# Swaps in a nanobody against ribosomal protein uL23

The target is bacterial large ribosomal subunit protein uL23: MEARDVILRPVVTESSMADIDDKRYTFDVDTRATKTQIKSAIEEIFDVKVIKLNVMNVKGHLKRQGRYSGYTKKRRKAIVTLSADSKEIKLFNEE

The starting nanobody, numbered sequentially along its chain, is: QVQLQESGGGLVQAGGSLRLSCAVSGSSIRLYFMDWYRQAPGKQRELVASLFLENYTKYADSVKGRFTITRDNAKNTVYLQMNSLKPEDTAVYYCHARGVPEDGPDDILDYWGQGTQVTVSS

Predicted starting complex, target first:
Amino acid sequence: MEARDVILRPVVTESSMADIDDKRYTFDVDTRATKTQIKSAIEEIFDVKVIKLNVMNVKGHLKRQGRYSGYTKKRRKAIVTLSADSKEIKLFNEE
Amino acid sequence: QVQLQESGGGLVQAGGSLRLSCAVSGSSIRLYFMDWYRQAPGKQRELVASLFLENYTKYADSVKGRFTITRDNAKNTVYLQMNSLKPEDTAVYYCHARGVPEDGPDDILDYWGQGTQVTVSS
């Protein structure tokens, strides 16, 4: 499984953005990805050093989209903590 | 609906340069993996370049140092600058996007352009 197939997108919320001050970043990852694959993918894509990794599976839930209601798909989220010596992951430029 | 439209392909002599563009409508590309793939006749489609977030890039070994992927978020457009072109770069080049659309299902989806032909003559 290629690194770019493991990491799907960054999770960008006010809560996850606040965690960046502690070198913690949250991503949606492939539901089949192992902790080892996720760690390796993050380190490869971003050229960073991961010291801690928490993974959780998020079940689908009911969501309304316009006139439609439907269930969101299952997600696997990874919260990565980088070493103090590591580069940060740049999600956005500061304005 | 997310749509990708490539442009900038054509015929060029070896050693020349081309710049491909991929204009995206229907969603911001800020959080997408934006990629260029190419496919020569009788060969499998291969990743040429990938861009994620600010400037996290990956290039096929065969194009490193010659090709550069960039984006312009204001124009919602991704570019592939191709320098020092070789006959073996001849292929149909495809823009590819992977991400969550702003107006659509809350799913990671893949989108492909129709492709643009690049022909490098010797």

Nothing here is measured: all structures and binding effects are computational predictions.

## F33→Y/E54→G/N55→I/K58→M

Once F33→Y/E54→G/N55→I/K58→M is introduced, the predicted interaction with the target strengthens. In CDR1, Y33 keeps the old contact with target R4, reaches L8, and hydrogen-bonds to the backbone of R4 and I7, which phenylalanine's side chain cannot do.

In CDR2, G54 trades contact with target K90 for a backbone hydrogen bond to N93. I55 rests against both, where asparagine had no steady partner. M58 gives up a salt bridge with target E2 to lie against R4 and I45. The swaps share the credit, and this mutant becomes the reference.

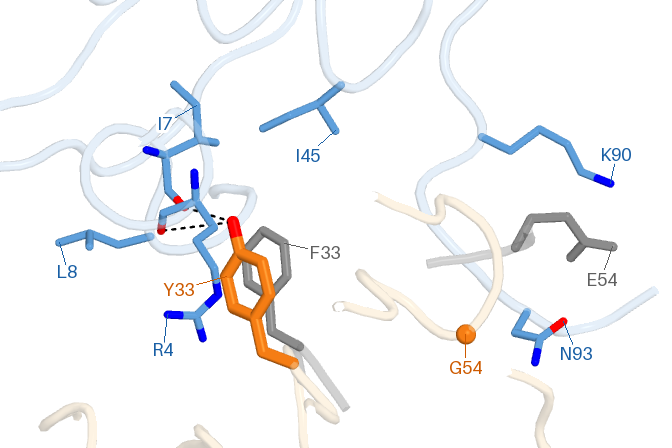
F33→Y and E54→G near target R4, I7, L8, K90 and N93, with old side chains gray, new ones orange and target residues blue. The close-ups each come from a single predicted structure, whose polar contacts are dashed; a bond that most other predictions lack is treated as absent in the text.

## D35→E/L53→H/D103→I/D106→Q

If the binder undergoes D35→E/L53→H/D103→I/D106→Q, its complex is predicted to form far less readily, and no reliable binding position emerges. In the reference, D35 and D106 pair with target R4 and R9, while L53 sits against target P10 and L91. Position 103 has no steady partner. Disturbed salt bridges or a polar ring on a hydrophobic patch could each be responsible.

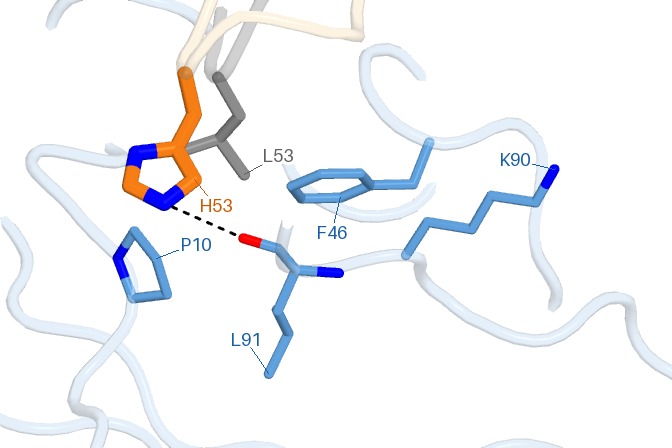
L53→H beside target P10, F46, K90 and L91.

## I108→E

The swap modeled here is I108→E, and it appears to leave binding about the same. CDR3's I108 lies against target L8 and R9, whereas glutamate finds no lasting contact. The binder shifts, losing Y32's contacts with target R9 and P10 but pairing its R30 with target E94. Such exchanges may offset the loss. The reference keeps isoleucine.

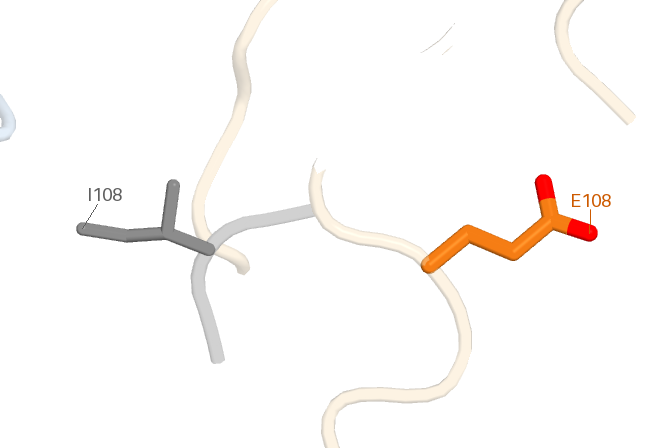
I108→E, with the old binder laid onto the new pose and no target residue close enough to draw.

## I55→G

Once I55→G is introduced, the predicted interaction weakens sharply, and the binder cannot be placed with confidence. This lone swap removes the side chain that covers target K90 and N93. It also puts a second glycine beside G54, so lost packing and a floppier CDR2 are both plausible causes.

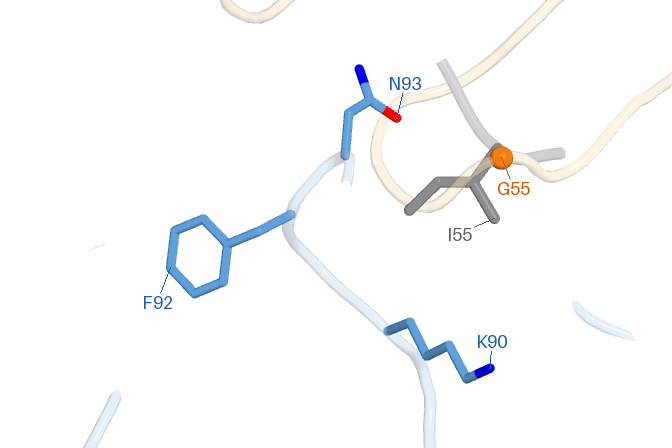
I55→G near target K90, F92 and N93.

## Y32→K/G54→S/Y56→R/D106→Y

With Y32→K/G54→S/Y56→R/D106→Y, the complex is expected to form far less readily, again without a dependable arrangement. Y32 normally lies against target R9 and P10. Y56 covers target I45, F46 and K90 and hydrogen-bonds to the K90 backbone. Replacing both rings with cations, while removing D106's salt bridge to R9, probably suits this basic surface poorly. G54→S may also disturb the backbone bond to target N93.

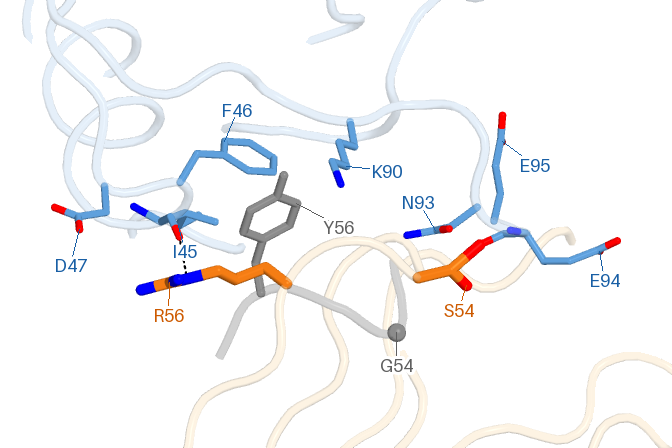
Y56→R and G54→S near target I45, F46, K90 and N93.

## G104→T

Modeled next is G104→T, which appears to leave binding essentially unaffected. In CDR3, glycine only grazes target Q65, while threonine settles against K63 and Q65. Elsewhere, the binder's D106 loses its salt bridge with target R9. The added contact brings no net gain, and the swap is not kept.

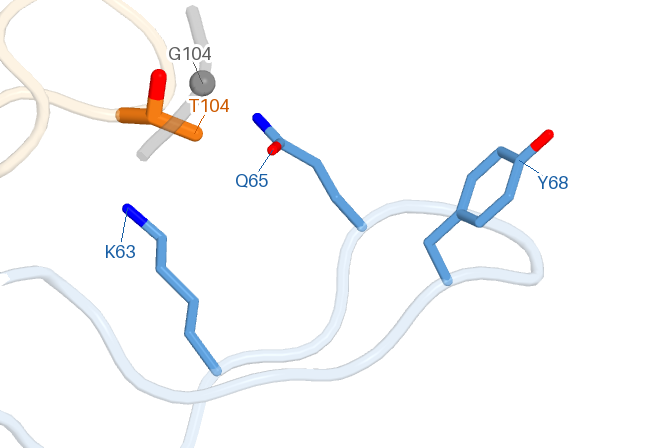
G104→T beside target K63, Q65 and Y68.

## D107→E

Once D107→E is introduced, the computed interaction strengthens. This CDR3 swap keeps the charge and adds a methylene. Aspartate rests against target K73, but glutamate merely brushes T72, and the binder's Y33 loses its bond to the backbone of target R4. The contacts do not explain the gain. This mutant becomes the reference.

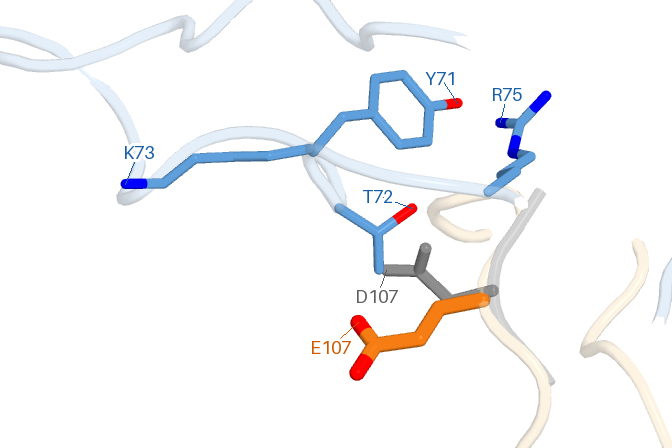
D107→E near target Y71, T72, K73 and R75.

## S50→W/G54→T/M58→Q/D106→Y

If the binder undergoes S50→W/G54→T/M58→Q/D106→Y, its complex is predicted to form less readily. W50 replaces a hydrogen bond to target R4 with packing against R4 and I45, which Q58 no longer reaches. T54 touches target N93 without glycine's backbone bond. Y106 lies against target D28 and R75, giving up salt bridges to R9 and R75. The added bulk seems not to repay the lost polar bonds.

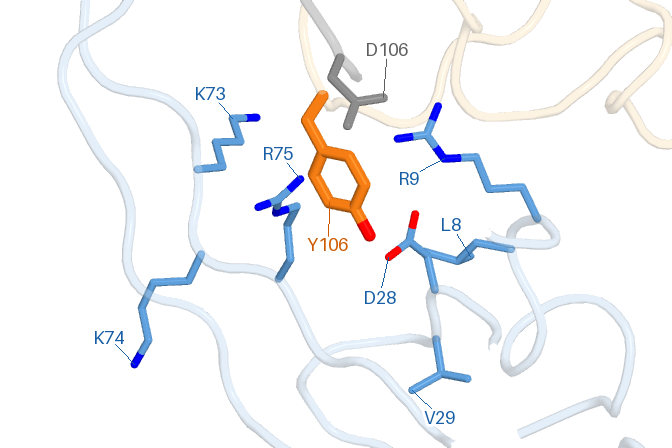
D106→Y near target R9, D28 and R75, with the old binder laid onto the new pose.

## G54→D/I55→R/P101→S/D103→S

The combination G54→D/I55→R/P101→S/D103→S appears, in the model, to impair binding severely, and the binder shifts. D54 loses the backbone bond to target N93. R55 only skims target K90, where isoleucine covers K90, F92 and N93. Positions 101 and 103 have no steady contacts before or after, so the CDR2 swaps are the likelier cause.

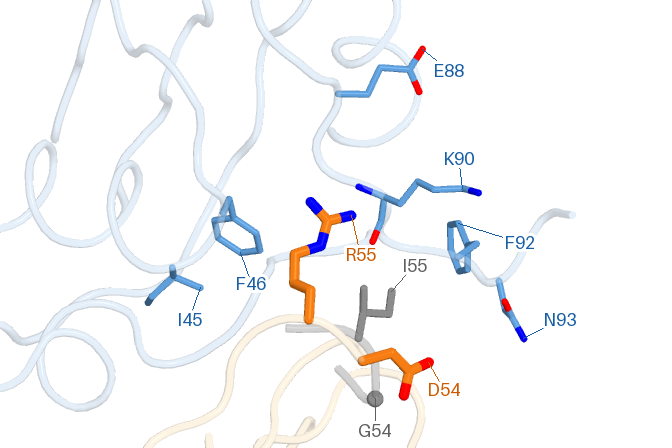
I55→R and G54→D near target K90, F92 and N93.

## Y33→F/D35→S/R98→K/P105→S

Once Y33→F/D35→S/R98→K/P105→S is introduced, the predicted interaction weakens and the binder moves. F33 touches target R4 and I45 but cannot hydrogen-bond to the I7 backbone. S35 loses the salt bridge to R4. CDR3's K98 still pairs with target D5 but drops arginine's bond to the R4 backbone, and S105 just grazes target R75. Together, the swaps thin the polar network around R4, which probably explains the decline.

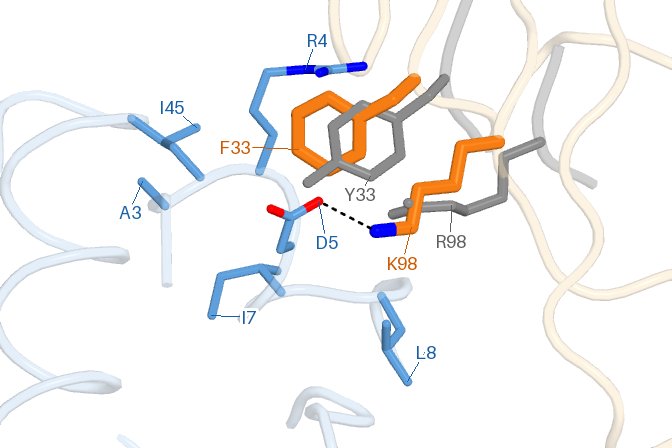
Y33→F and R98→K near target R4, D5, I7, L8 and I45.

## I29→Y/G99→A/V100→S/G104→D

With I29→Y/G99→A/V100→S/G104→D, the complex is expected to form more readily. S100 hydrogen-bonds to target R9, which valine hardly reaches, and the binder's Y32 gains a bond to R9 too. D104 adds a salt bridge with target K63. Since threonine at 104 brought no gain, charge may be what helps there.

Positions 29 and 99 make no steady contact, and the salt bridges from R98 to target D5 and D106 to target R75 lapse. No single swap can claim the gain, and all four enter the new reference.

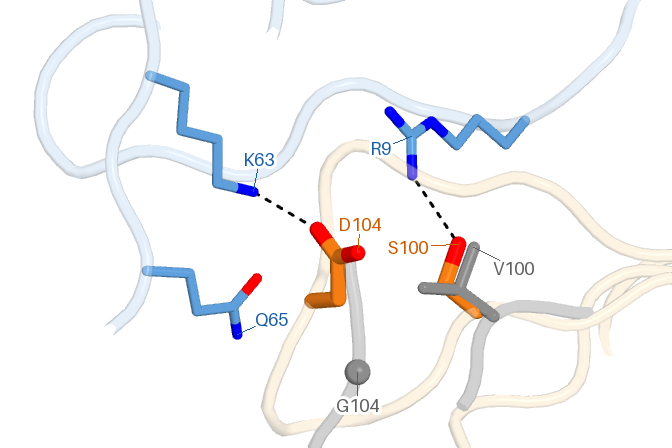
V100→S and G104→D near target R9, K63 and Q65.

## Y32→R/S50→D/L53→M/S100→V

Modeled here is Y32→R/S50→D/L53→M/S100→V, and it appears to impair binding greatly. R32 puts a positive charge beside target R9 and loses contact with P10. Positions 32 and 100 both give up their hydrogen bonds to R9. M53 preserves leucine's contacts, and D50 gains a salt bridge with target R4. Repulsion at R9 may be part of what outweighs that new pair.

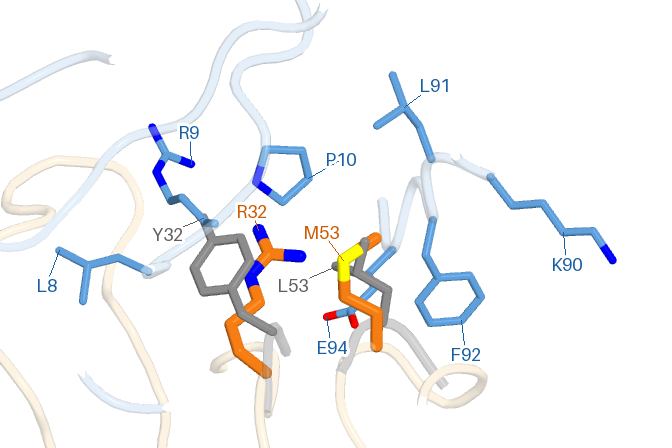
L53→M and Y32→R near target R9, P10 and L91.

## Y33→E

Once Y33→E is introduced, the predicted interaction weakens. Glutamate forms a salt bridge with target R4, but tyrosine's packing against R4, I7 and L8 disappears, along with its bond to the I7 backbone. Complementary charge seems a poor substitute for a ring that both fills this site and donates a hydrogen bond.

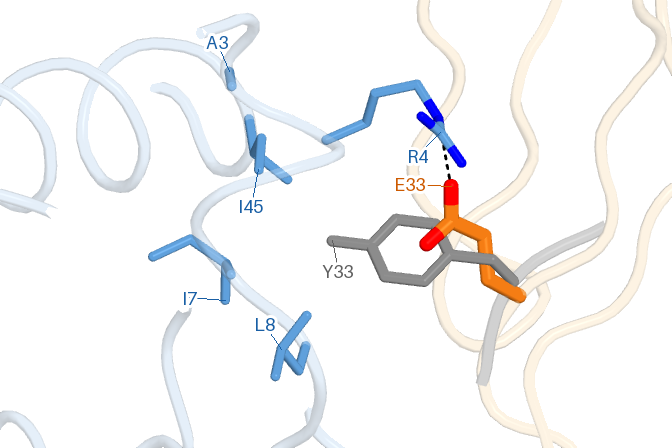
Y33→E beside target R4, I7 and L8.

## Y32→F/I55→R/S100→V/D104→S

If the binder undergoes Y32→F/I55→R/S100→V/D104→S, its complex is predicted to form far less readily. F32 and V100 touch target R9 but cannot hydrogen-bond to it through their side chains. S104 loses the salt bridge with target K63. R55 leaves target N93 and sets its charge beside K90. Both mutants carrying R55 fare very poorly, which is consistent with repulsion, although neither isolates it.

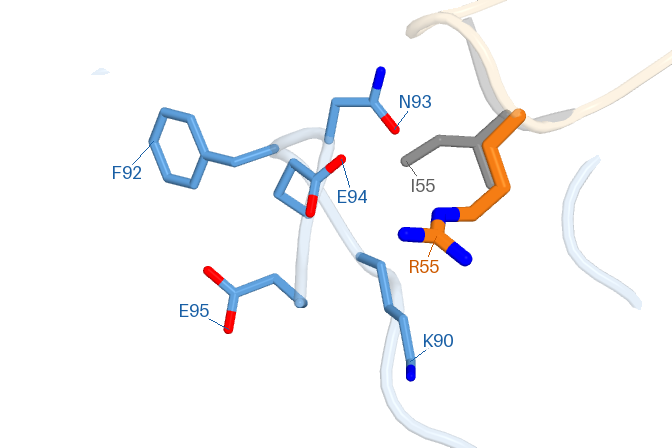
I55→R near target K90, F92 and N93.

## Y33→S

The lone swap Y33→S appears to impair modeled binding. Serine hydrogen-bonds to target R4 but no longer contacts I7 or L8, and framework Y37 loses its own bond to R4. New contacts from the binder's S50 and F52 to R4 do not make up the difference. A hydroxyl apparently needs the ring's reach and bulk to serve well here.

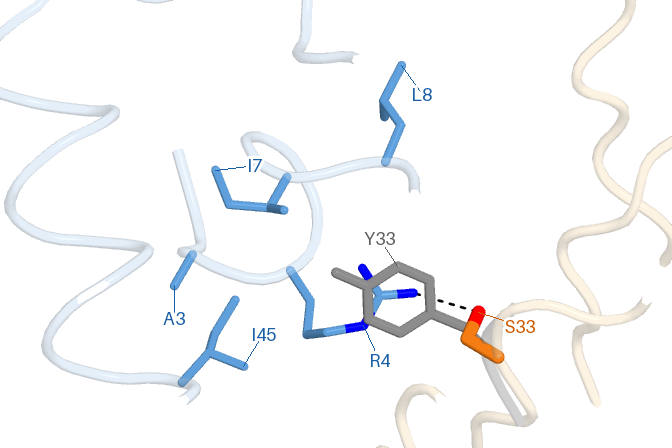
Y33→S beside target R4, I7 and L8.

## S28→G/L31→F/T57→P/P101→S

Once S28→G/L31→F/T57→P/P101→S is introduced, the predicted interaction persists about as before. None of these loop positions holds a steady target contact in either design, which probably accounts for the tolerance. The binder's D106 regains its salt bridge to target R75 as I108 loses touch with that residue. The reference stays.

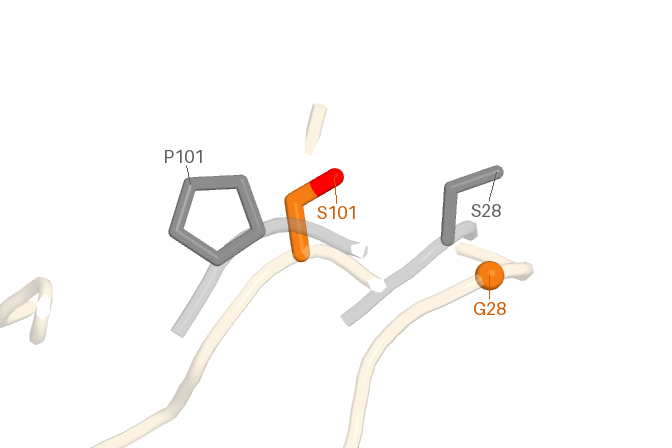
S28→G and P101→S, with no target residue close enough to draw.

## Y32→L/Y33→F/G54→A/S100→D

With Y32→L/Y33→F/G54→A/S100→D, the complex is expected to form far less readily. L32 loses target P10 and the hydrogen bond to R9, while F33 retains only target R4. A54 keeps the backbone bond to target N93, and D100 gains a salt bridge with R9. Those contacts look favorable, so suspicion falls mainly on losing both CDR1 tyrosines.

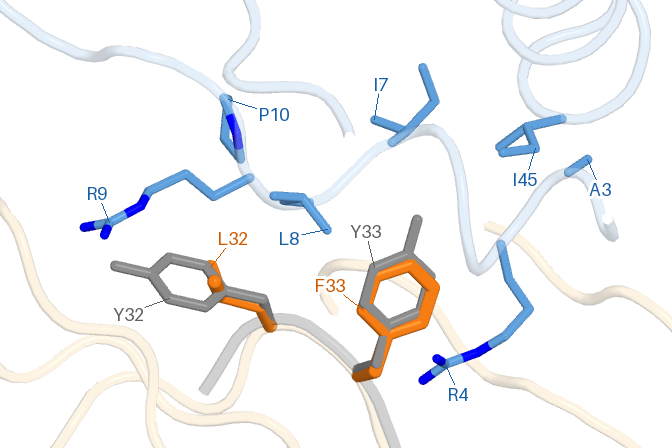
Y33→F and Y32→L near target R4, I7, L8, R9 and P10.

## Y32→W

What is modeled in this case is Y32→W, and it appears to leave binding about the same. Tryptophan still lies against target R9 and P10. The hydrogen bonds from positions 32 and 100 to R9 vanish, while the binder's D106 gains a salt bridge to it. R9 thus seems to accept different polar partners when a large ring covers it. The reference keeps tyrosine.

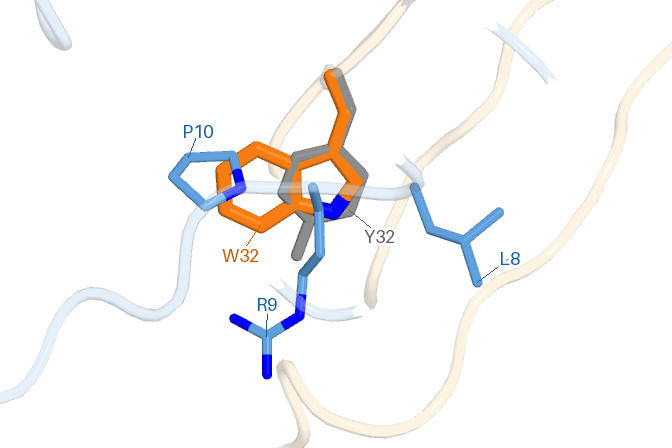
Y32→W beside target L8, R9 and P10.

## The final design and the target's preferences

The best design carries I29→Y/F33→Y/E54→G/N55→I/K58→M/G99→A/V100→S/G104→D/D107→E. It is predicted to bind far better than the starting nanobody, with a confidently modeled interface.

Its sequence is: QVQLQESGGGLVQAGGSLRLSCAVSGSSYRLYYMDWYRQAPGKQRELVASLFLGIYTMYADSVKGRFTITRDNAKNTVYLQMNSLKPEDTAVYYCHARASPEDDPDEILDYWGQGTQVTVSS

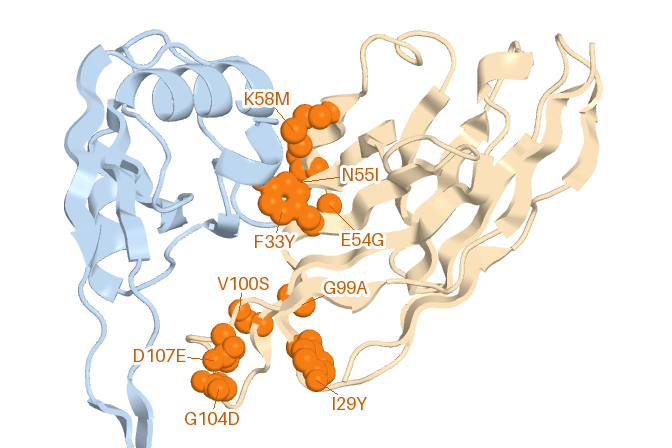
The whole final complex, with the target pale blue, the binder pale orange and side chains that differ from the start as orange spheres.

Around target R4, I7 and L8, the predictions favor tyrosine at binder position 33, supported by D35, Y37 and R98. Over target R9 and P10, they favor tyrosine or tryptophan at 32.

Along target P10, I45, F46 and K90 to N93, the favored design uses the hydrophobic and aromatic side chains of F52, L53, I55, Y56 and M58, with glycine at 54. Of these, only I55 is tested alone. In CDR3, the predictions favor polar or acidic partners for the target's basic residues: S100 at R9, D104 at K63 and D106 near R9 and R75. They also prefer E107, for reasons the contacts leave open.

The predictions argue against glutamate or serine at 33 and glycine at 55. Less directly, they discourage positive charges at 32, 55 and 56, next to target R9 and K90. On this target, a new salt bridge is not predicted to repay the loss of a well-seated tyrosine.